User: The target is a bacterial cytokinin riboside 5'-monophosphate phosphoribohydrolase.

Target sequence: MKKIAVYCGASKGNNDIYVKEAYELGKYMAEKGYELVFGAGSVGIMGAIQDGVLDHGGKAIGVMPKMLDEKEITSQKVSELILVDSMHERKNKMTELADAFVMAPGGAGSLEEFFEMYSWAQIGIHQKPIGVYNINGFFEPLQSLINHMIAEGFIDEKYRELAPLFDTKESLLEGLLNYQPLGVRTYD

Starting minibinder sequence: HGPYARTPAGKRRLAELEAKIAPVVAQIGEVLAEIKREGGEPTDEQYERLSALLRELAELMRQYYAV

This is the structural model for those sequences.
Amino acid sequence: MKKIAVYCGASKGNNDIYVKEAYELGKYMAEKGYELVFGAGSVGIMGAIQDGVLDHGGKAIGVMPKMLDEKEITSQKVSELILVDSMHERKNKMTELADAFVMAPGGAGSLEEFFEMYSWAQIGIHQKPIGVYNINGFFEPLQSLINHMIAEGFIDEKYRELAPLFDTKESLLEGLLNYQPLGVRTYD
Amino acid sequence: HGPYARTPAGKRRLAELEAKIAPVVAQIGEVLAEIKREGGEPTDEQYERLSALLRELAELMRQYYAV
Repeated sequence: MKKIAVYCGASKGNNDIYVKEAYELGKYMAEKGYELVFGAGSVGIMGAIQDGVLDHGGKAIGVMPKMLDEKEITSQKVSELILVDSMHERKNKMTELADAFVMAPGGAGSLEEFFEMYSWAQIGIHQKPIGVYNINGFFEPLQSLINHMIAEGFIDEKYRELAPLFDTKESLLEGLLNYQPLGVRTYD
Repeated sequence: HGPYARTPAGKRRLAELEAKIAPVVAQIGEVLAEIKREGGEPTDEQYERLSALLRELAELMRQYYAV
């Protein structure tokens, strides 16, 4: 595992903890020798994780559609900028580059990206690790909803462990390293 | 969730959203099962259908968070 894709928001939220913990995750990734793959945005949580990586000698790889590549939007700091022809190609390229996927706090757009990645894991298009970085308990509502859908039979229980929640950056990265693909029992 | 979610009105809103979310999740599952049966490569039509359902789910989740 070398490249970790992070899906997150372009806003900073209403609490400094989101930006602070995103920065610390980026720092921790760089210290462990992991590279960031992300949407190449320059602000908010997305910008904070990039800055944590770059400030500490890591590599940040941005993937940006050509039609959205603008000086005000695209990070000017990325170690490598990959331009693609569409939003679909952006998602595909990020999925191809990454060895593991992380969901960090964000809005509806980042949730949509997460659900697509989660869906592909369910049908075996990829077997790469997925982790949810639960900064400040942000994803407690998501966890409750997933548990409810499993209880009501809309999601198979075996998919419960496809995208576990982690409260700390240390447990998140450890969880990605110890990830078991579908069809293998875990003894966690 | 904030304090509103713990009130009776907030709990009713959460239940309403869960009832809207459930059929969307079921439809996503149906599309995914169809893709898997057909070799795991979605057609353009299947991908468009899946994308629309994922967008609807994401918007319902945004509303769920706002309660």

All structures and effects on binding here are computed predictions, not measurements.

How does the binder mutation L50→H look for binding?

Reply: Very promising: predicted binding improves greatly. In the binder's second helix, L50 rests against the target's W120. Histidine keeps that contact and also reaches target S119, forming a hydrogen bond that a leucine side chain cannot make. That bond plausibly explains the gain, which comes even though binder R55 loses its salt bridge to target E112. This variant becomes the running best.

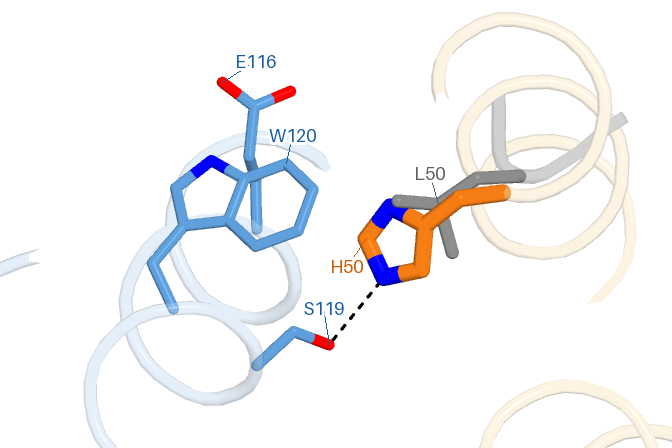
Binder mutation L50→H, with the old side chain in gray, the new one in orange and target residues E116, S119 and W120 in blue. Dashes in these pictures mark polar contacts in a single prediction; the text counts only contacts that most of the models share.

User: State whether I21→Y, made on the running best, is favourable or unfavourable for binding.

Reply: Unfavourable, according to the prediction. At this first-helix position, both side chains touch the target's L145 and M149, but with tyrosine the neighbouring binder A22 loses contact with M149. The hydrophobic patch may suit a compact aliphatic group better than a large ring. I21 stays.

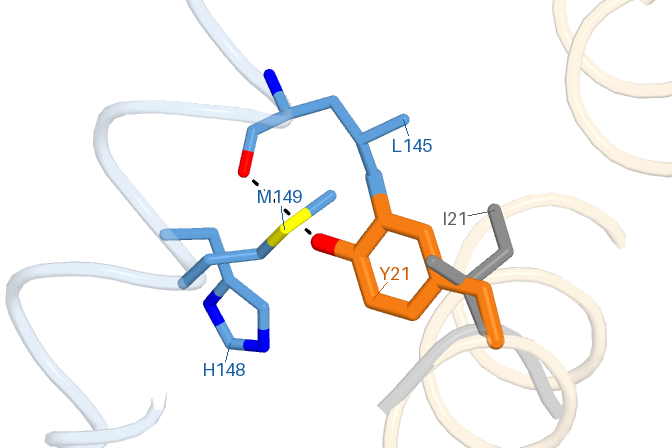
I21→Y beside target residues L145, H148 and M149.

User: Before I put H1→F with I28→L on the order sheet, tell me: does the pair hurt binding?

Reply: Yes, predicted binding suffers. At the binder's N-terminus, phenylalanine keeps histidine's contact with target P141 and adds S144. In the first helix, I28 only grazes target S119, and leucine has no lasting contact at all. These small shifts do not clearly explain the decline or show which mutation causes it. Neither is kept.

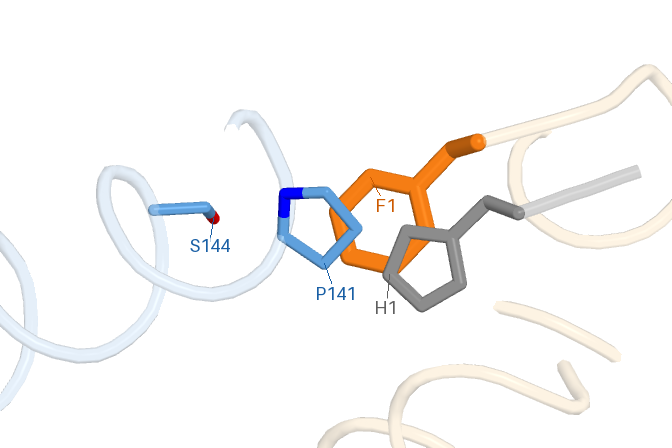
H1→F with target residues P141 and S144.

User: How does L57→M together with R62→V look for binding?

Reply: Promising: modelled binding improves. Both sit in the second helix. Methionine lies against target F115 as leucine does, while valine settles against target G107 and A108, where arginine only brushes A108. A short nonpolar side chain may fit better over those small residues, though the trial does not separate the mutations.

Elsewhere, binder Y47 gains a hydrogen bond to target K91 and binder R55 regains its salt bridge, while binder Y65 loses its hydrogen bond to the backbone of target F138. Both mutations join the running best.

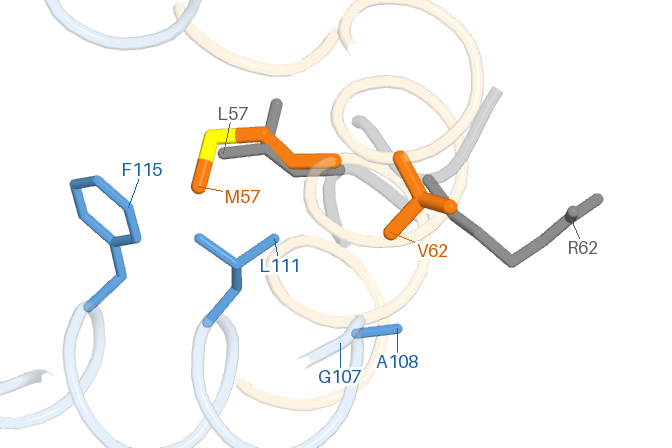
R62→V and L57→M with target residues G107, A108, L111 and F115.

User: State whether P42→W is favourable or unfavourable.

Reply: Strongly unfavourable in the prediction. P42, in the loop between the binder's helices, touches target W120. Tryptophan contacts both W120 and I123 of the target, but binder L32 and Y47 lose their hold on W120, and Y47 also loses its bond to target K91. The bulky ring may crowd its neighbours, or the loop may need proline's rigidity. P42 stays.

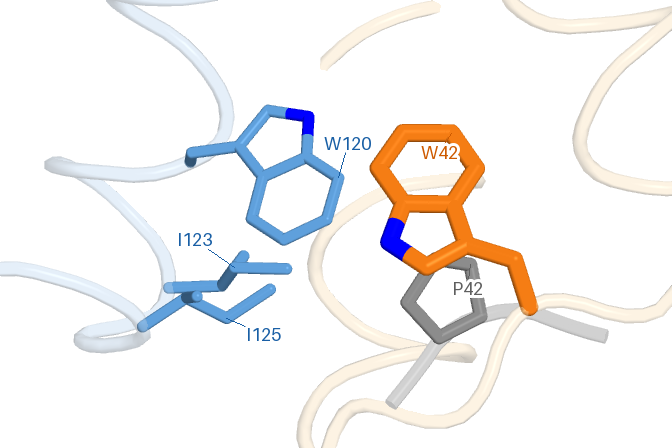
P42→W near target residues W120, I123 and I125.

User: Before I order S51→D, does it hurt binding?

Reply: No, it is predicted to be essentially neutral. S51, in the second helix, lightly touches the target's K91 and E112. Aspartate forms a salt bridge with K91 but also brings its negative charge close to the target's E112 and E116, so attraction and repulsion probably cancel. The running best keeps serine.

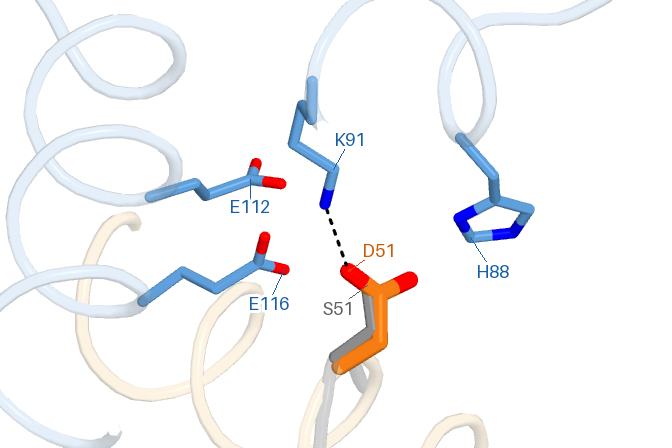
S51→D among target residues H88, K91, E112 and E116.

User: How does K36→L look for binding?

Reply: Unremarkable, with computed binding about the same. Lysine and leucine both lean on target I123 from the first helix. This suggests that the contact relies on lysine's hydrocarbon stretch, which leucine can replace without adding much. The mutation is not carried forward.

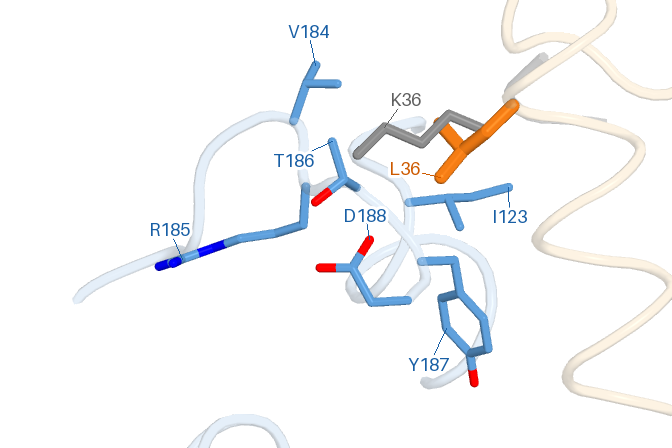
K36→L with target I123 and the stretch from V184 to D188.

User: Is A22→Y combined with V25→G favourable or unfavourable?

Reply: Unfavourable, with a large predicted loss. In the first helix, A22 meets target M149 and F154, and V25 meets target F154 and I155. Tyrosine extends to the target's L145 and H148, hydrogen bonding to the latter, but glycine gives up valine's contacts and only skims M149. Binder E18 also loses target H148, and binder M61 loses target L111.

Glycine may leave a hydrophobic gap and loosen the helix, or tyrosine may be too large; the pair cannot distinguish these. Both are dropped.

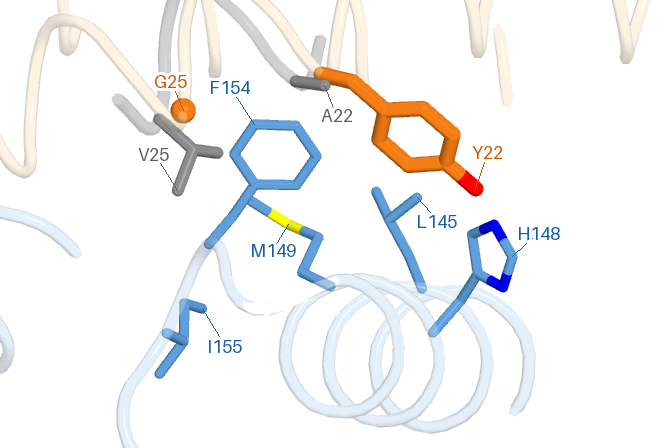
A22→Y and V25→G with target residues L145, H148, M149, F154 and I155.

User: Before I35→V and L54→W go on the order sheet together, do they hurt binding?

Reply: Yes, predicted binding suffers badly. In the first helix, valine keeps isoleucine's contact with target I123 and adds W120. In the second, tryptophan keeps leucine's contacts with target F115 and E116 and adds a hydrogen bond to S119. Binder S51 gains hydrogen bonds too, yet binder I21 and A22 lose target M149, and binder V25 loses target I155.

The large ring might lever the first helix away from that hydrophobic patch, although neither mutation is tested alone. The running best is unchanged.

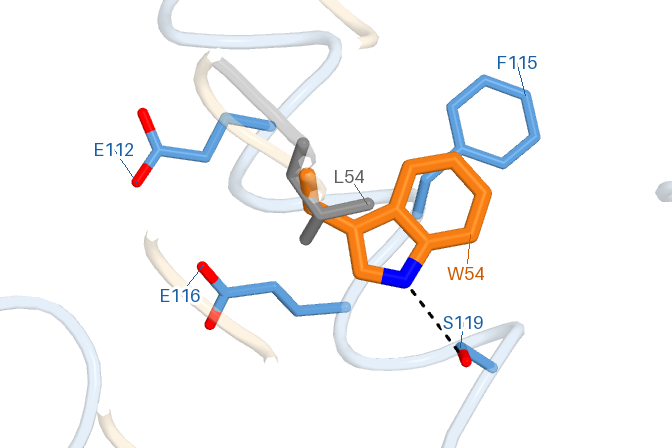
L54→W with target residues E112, F115, E116 and S119.

User: How does the reversion H50→L look?

Reply: Poor; modelled binding deteriorates. Leucine still touches target W120, but the contact and hydrogen bond with target S119 disappear. Binder V25 also loses target F154, and binder L32 loses W120. This supports the idea that histidine's combination of a flat ring and polar nitrogens suits the site. H50 stays.

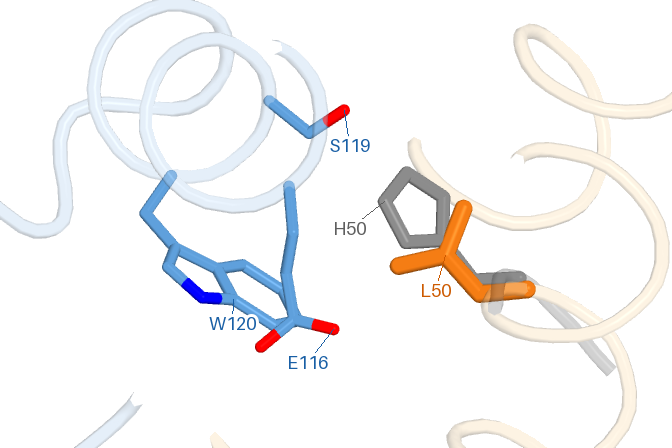
H50→L beside target residues E116, S119 and W120.

User: State whether K36→N is favourable or unfavourable.

Reply: Neither; it looks neutral in the prediction. Asparagine trades the contact with target I123 for a hydrogen bond to the backbone of target Y187, which binder G29, L32 and A33 now also reach. Y187 is near the target's C-terminus and may be too mobile to offer much. With leucine also neutral, position 36 seems tolerant, and K36 remains.

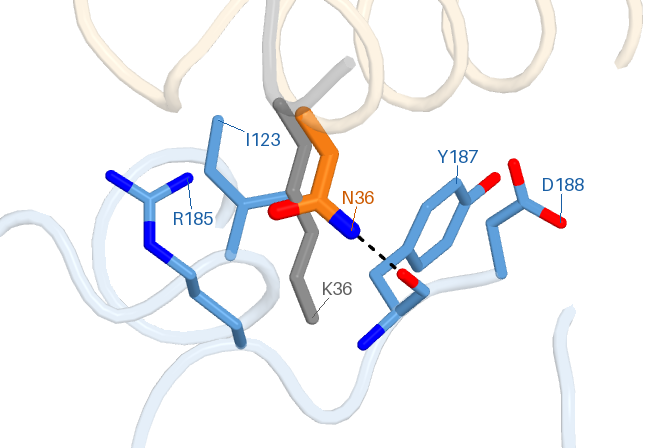
K36→N with target residues I123, R185, Y187 and D188.

User: Before I order Y65→M, does it hurt binding?

Reply: No, it is actually predicted to help. Near the end of the second helix, Y65 contacts the target's L111, F138, P141 and L142. Methionine keeps F138 and P141, gives up L111 and L142, and reaches F139, while binder M61 also loses L111. A flexible nonpolar chain may fit this aromatic patch more comfortably, and tyrosine's earlier backbone hydrogen bond is already absent. M65 enters the running best.

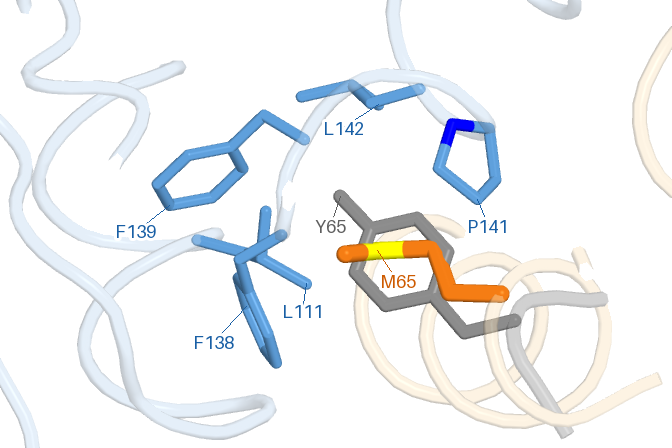
Y65→M among target residues L111, F138, F139, P141 and L142.

User: How does R6→N look for binding?

Reply: Unremarkable, with predicted binding essentially unchanged. Position 6 lies in the binder's N-terminal loop, where neither side chain makes a persistent contact with the target, which is probably why removing the charge matters little. R6 is retained.

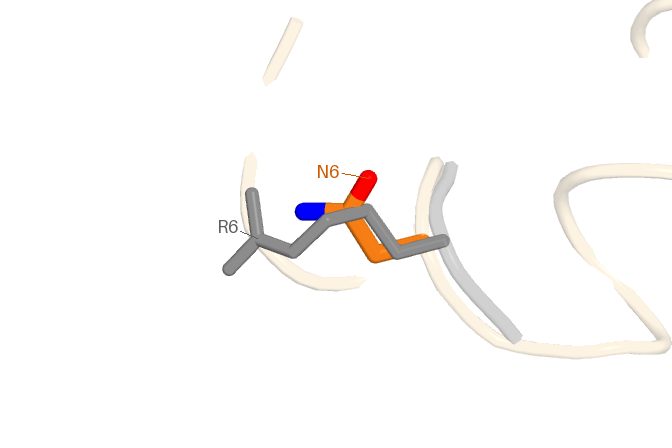
R6→N, with no target residue close enough to be drawn.

User: State whether M57→N with A58→W is favourable or unfavourable.

Reply: Very unfavourable, as modelled. In the second helix, asparagine abandons methionine's contact with target F115. A58 fits against the target's A108, L111 and E112; tryptophan swaps E112 for F115 and hydrogen bonds to the backbone of A108. Binder A22, V25 and R55 lose packing against target M149, F154 and E112, respectively.

Lost hydrophobic contact at 57, crowding at 58, or both could be responsible. Neither mutation is kept.

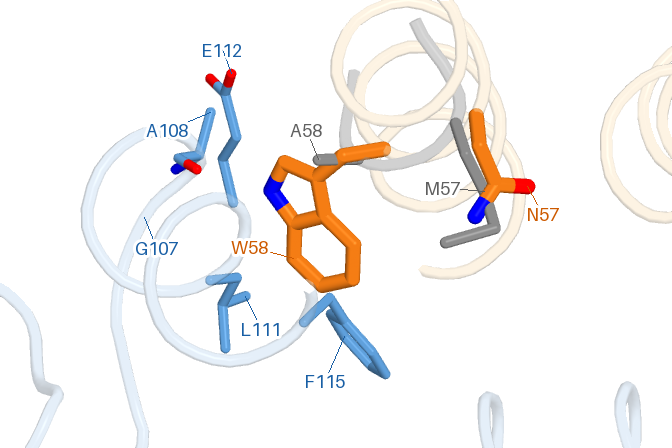
A58→W and M57→N with target residues G107, A108, L111, E112 and F115.

User: Before I put H50→L plus L54→V on the order sheet, does that hurt binding?

Reply: Yes, binding is expected to suffer. Leucine at 50 again forfeits the hydrogen bond to target S119. Valine at 54 keeps target F115 but exchanges E116 for E112, and binder L32 picks up target Q122. Since H50→L alone is already a setback, it could account for the result, leaving valine's effect uncertain. Both are set aside.

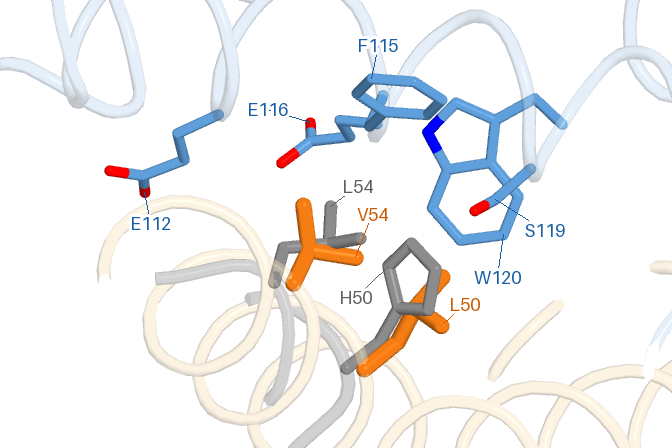
L54→V and H50→L with target residues E112, F115, E116, S119 and W120.

User: How do H1→M and Y47→S look together?

Reply: Unremarkable: computed binding is about the same. Methionine preserves the N-terminal contact with target P141. In the second helix, Y47 lies against the target's H88, E116 and W120 and hydrogen bonds to E116, all of which serine loses. The contacts do not explain why this costs so little. The running best stays as it is.

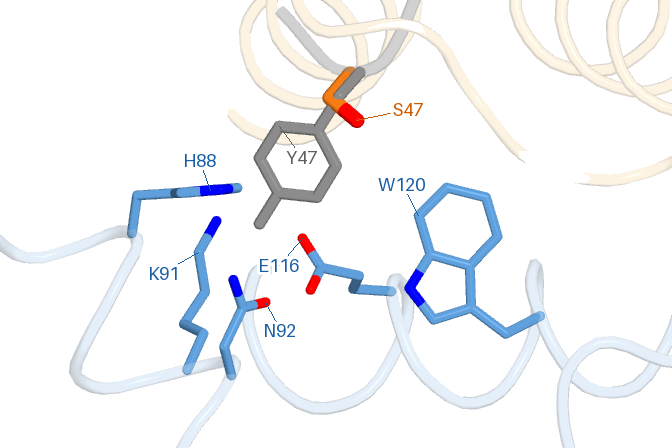
Y47→S with target residues H88, K91, E116 and W120.

User: Is Y47→A favourable or unfavourable?

Reply: Neither; the prediction is neutral. Alanine also sheds tyrosine's contacts with target H88, E116 and W120, while binder P42 gains a contact with target I125. Taken with the serine trial, this suggests that Y47 contributes little overall despite looking well connected. The mutation is not adopted.

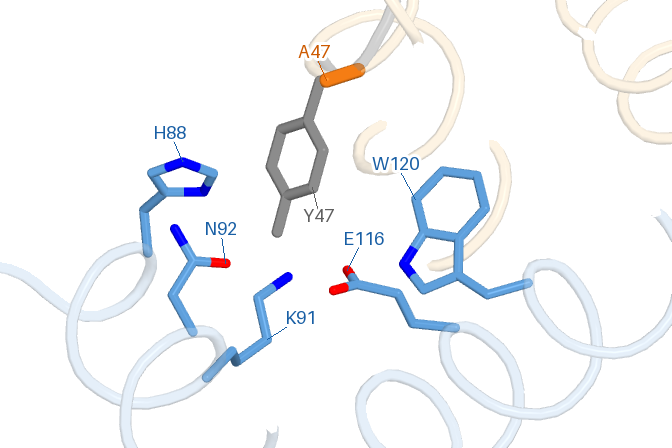
Y47→A with target residues H88, K91, E116 and W120.

User: Which design is best overall?

Reply: The variant carrying L50→H, L57→M, R62→V and Y65→M ranks highest. It is predicted to bind far better than the start, and its interface is modelled with confidence.

Final sequence: HGPYARTPAGKRRLAELEAKIAPVVAQIGEVLAEIKREGGEPTDEQYERHSALLREMAELMVQYMAV

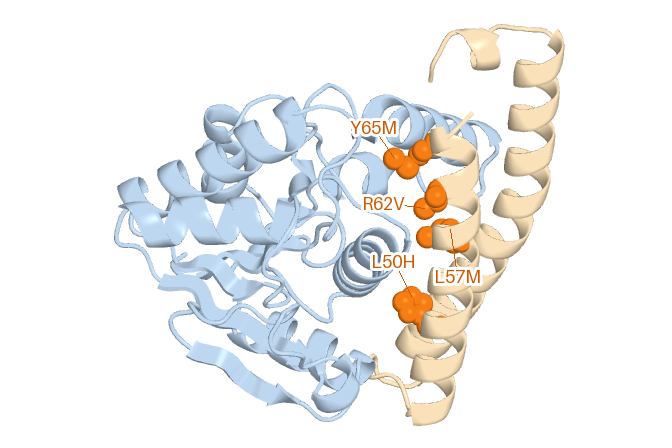
The whole final complex, with the target in pale blue, the binder in pale orange and side chains that differ from the start as orange spheres.

User: What does this target want from a binder?

Reply: The predictions favour a mostly hydrophobic two-helix face with a well-placed polar residue: histidine at 50, which hydrogen bonds to target S119 beside W120. On the first helix, they favour compact nonpolar side chains, with I21, A22 and V25 covering the target's L145, M149, F154 and I155, and binder L32 and I35 meeting target W120 and I123.

On the second helix, the favoured design places L54, M57 and M61 around target F115, the small A58 and V62 by target A108, and R55 opposite target E112. Methionine is preferred to tyrosine at 65, against target F138 and F139, while the benefit of M57 and V62 is shown only as a pair. Binder positions 6, 36, 47 and 51 tolerate the substitutions tried.

The predictions argue against leucine at 50, tyrosine at 21 and tryptophan at 42. Paired trials also caution, less directly, against large aromatics at 22, 54 or 58, glycine at 25 and asparagine at 57. Above all, they disfavour gaining local contacts at the expense of the existing hydrophobic fit.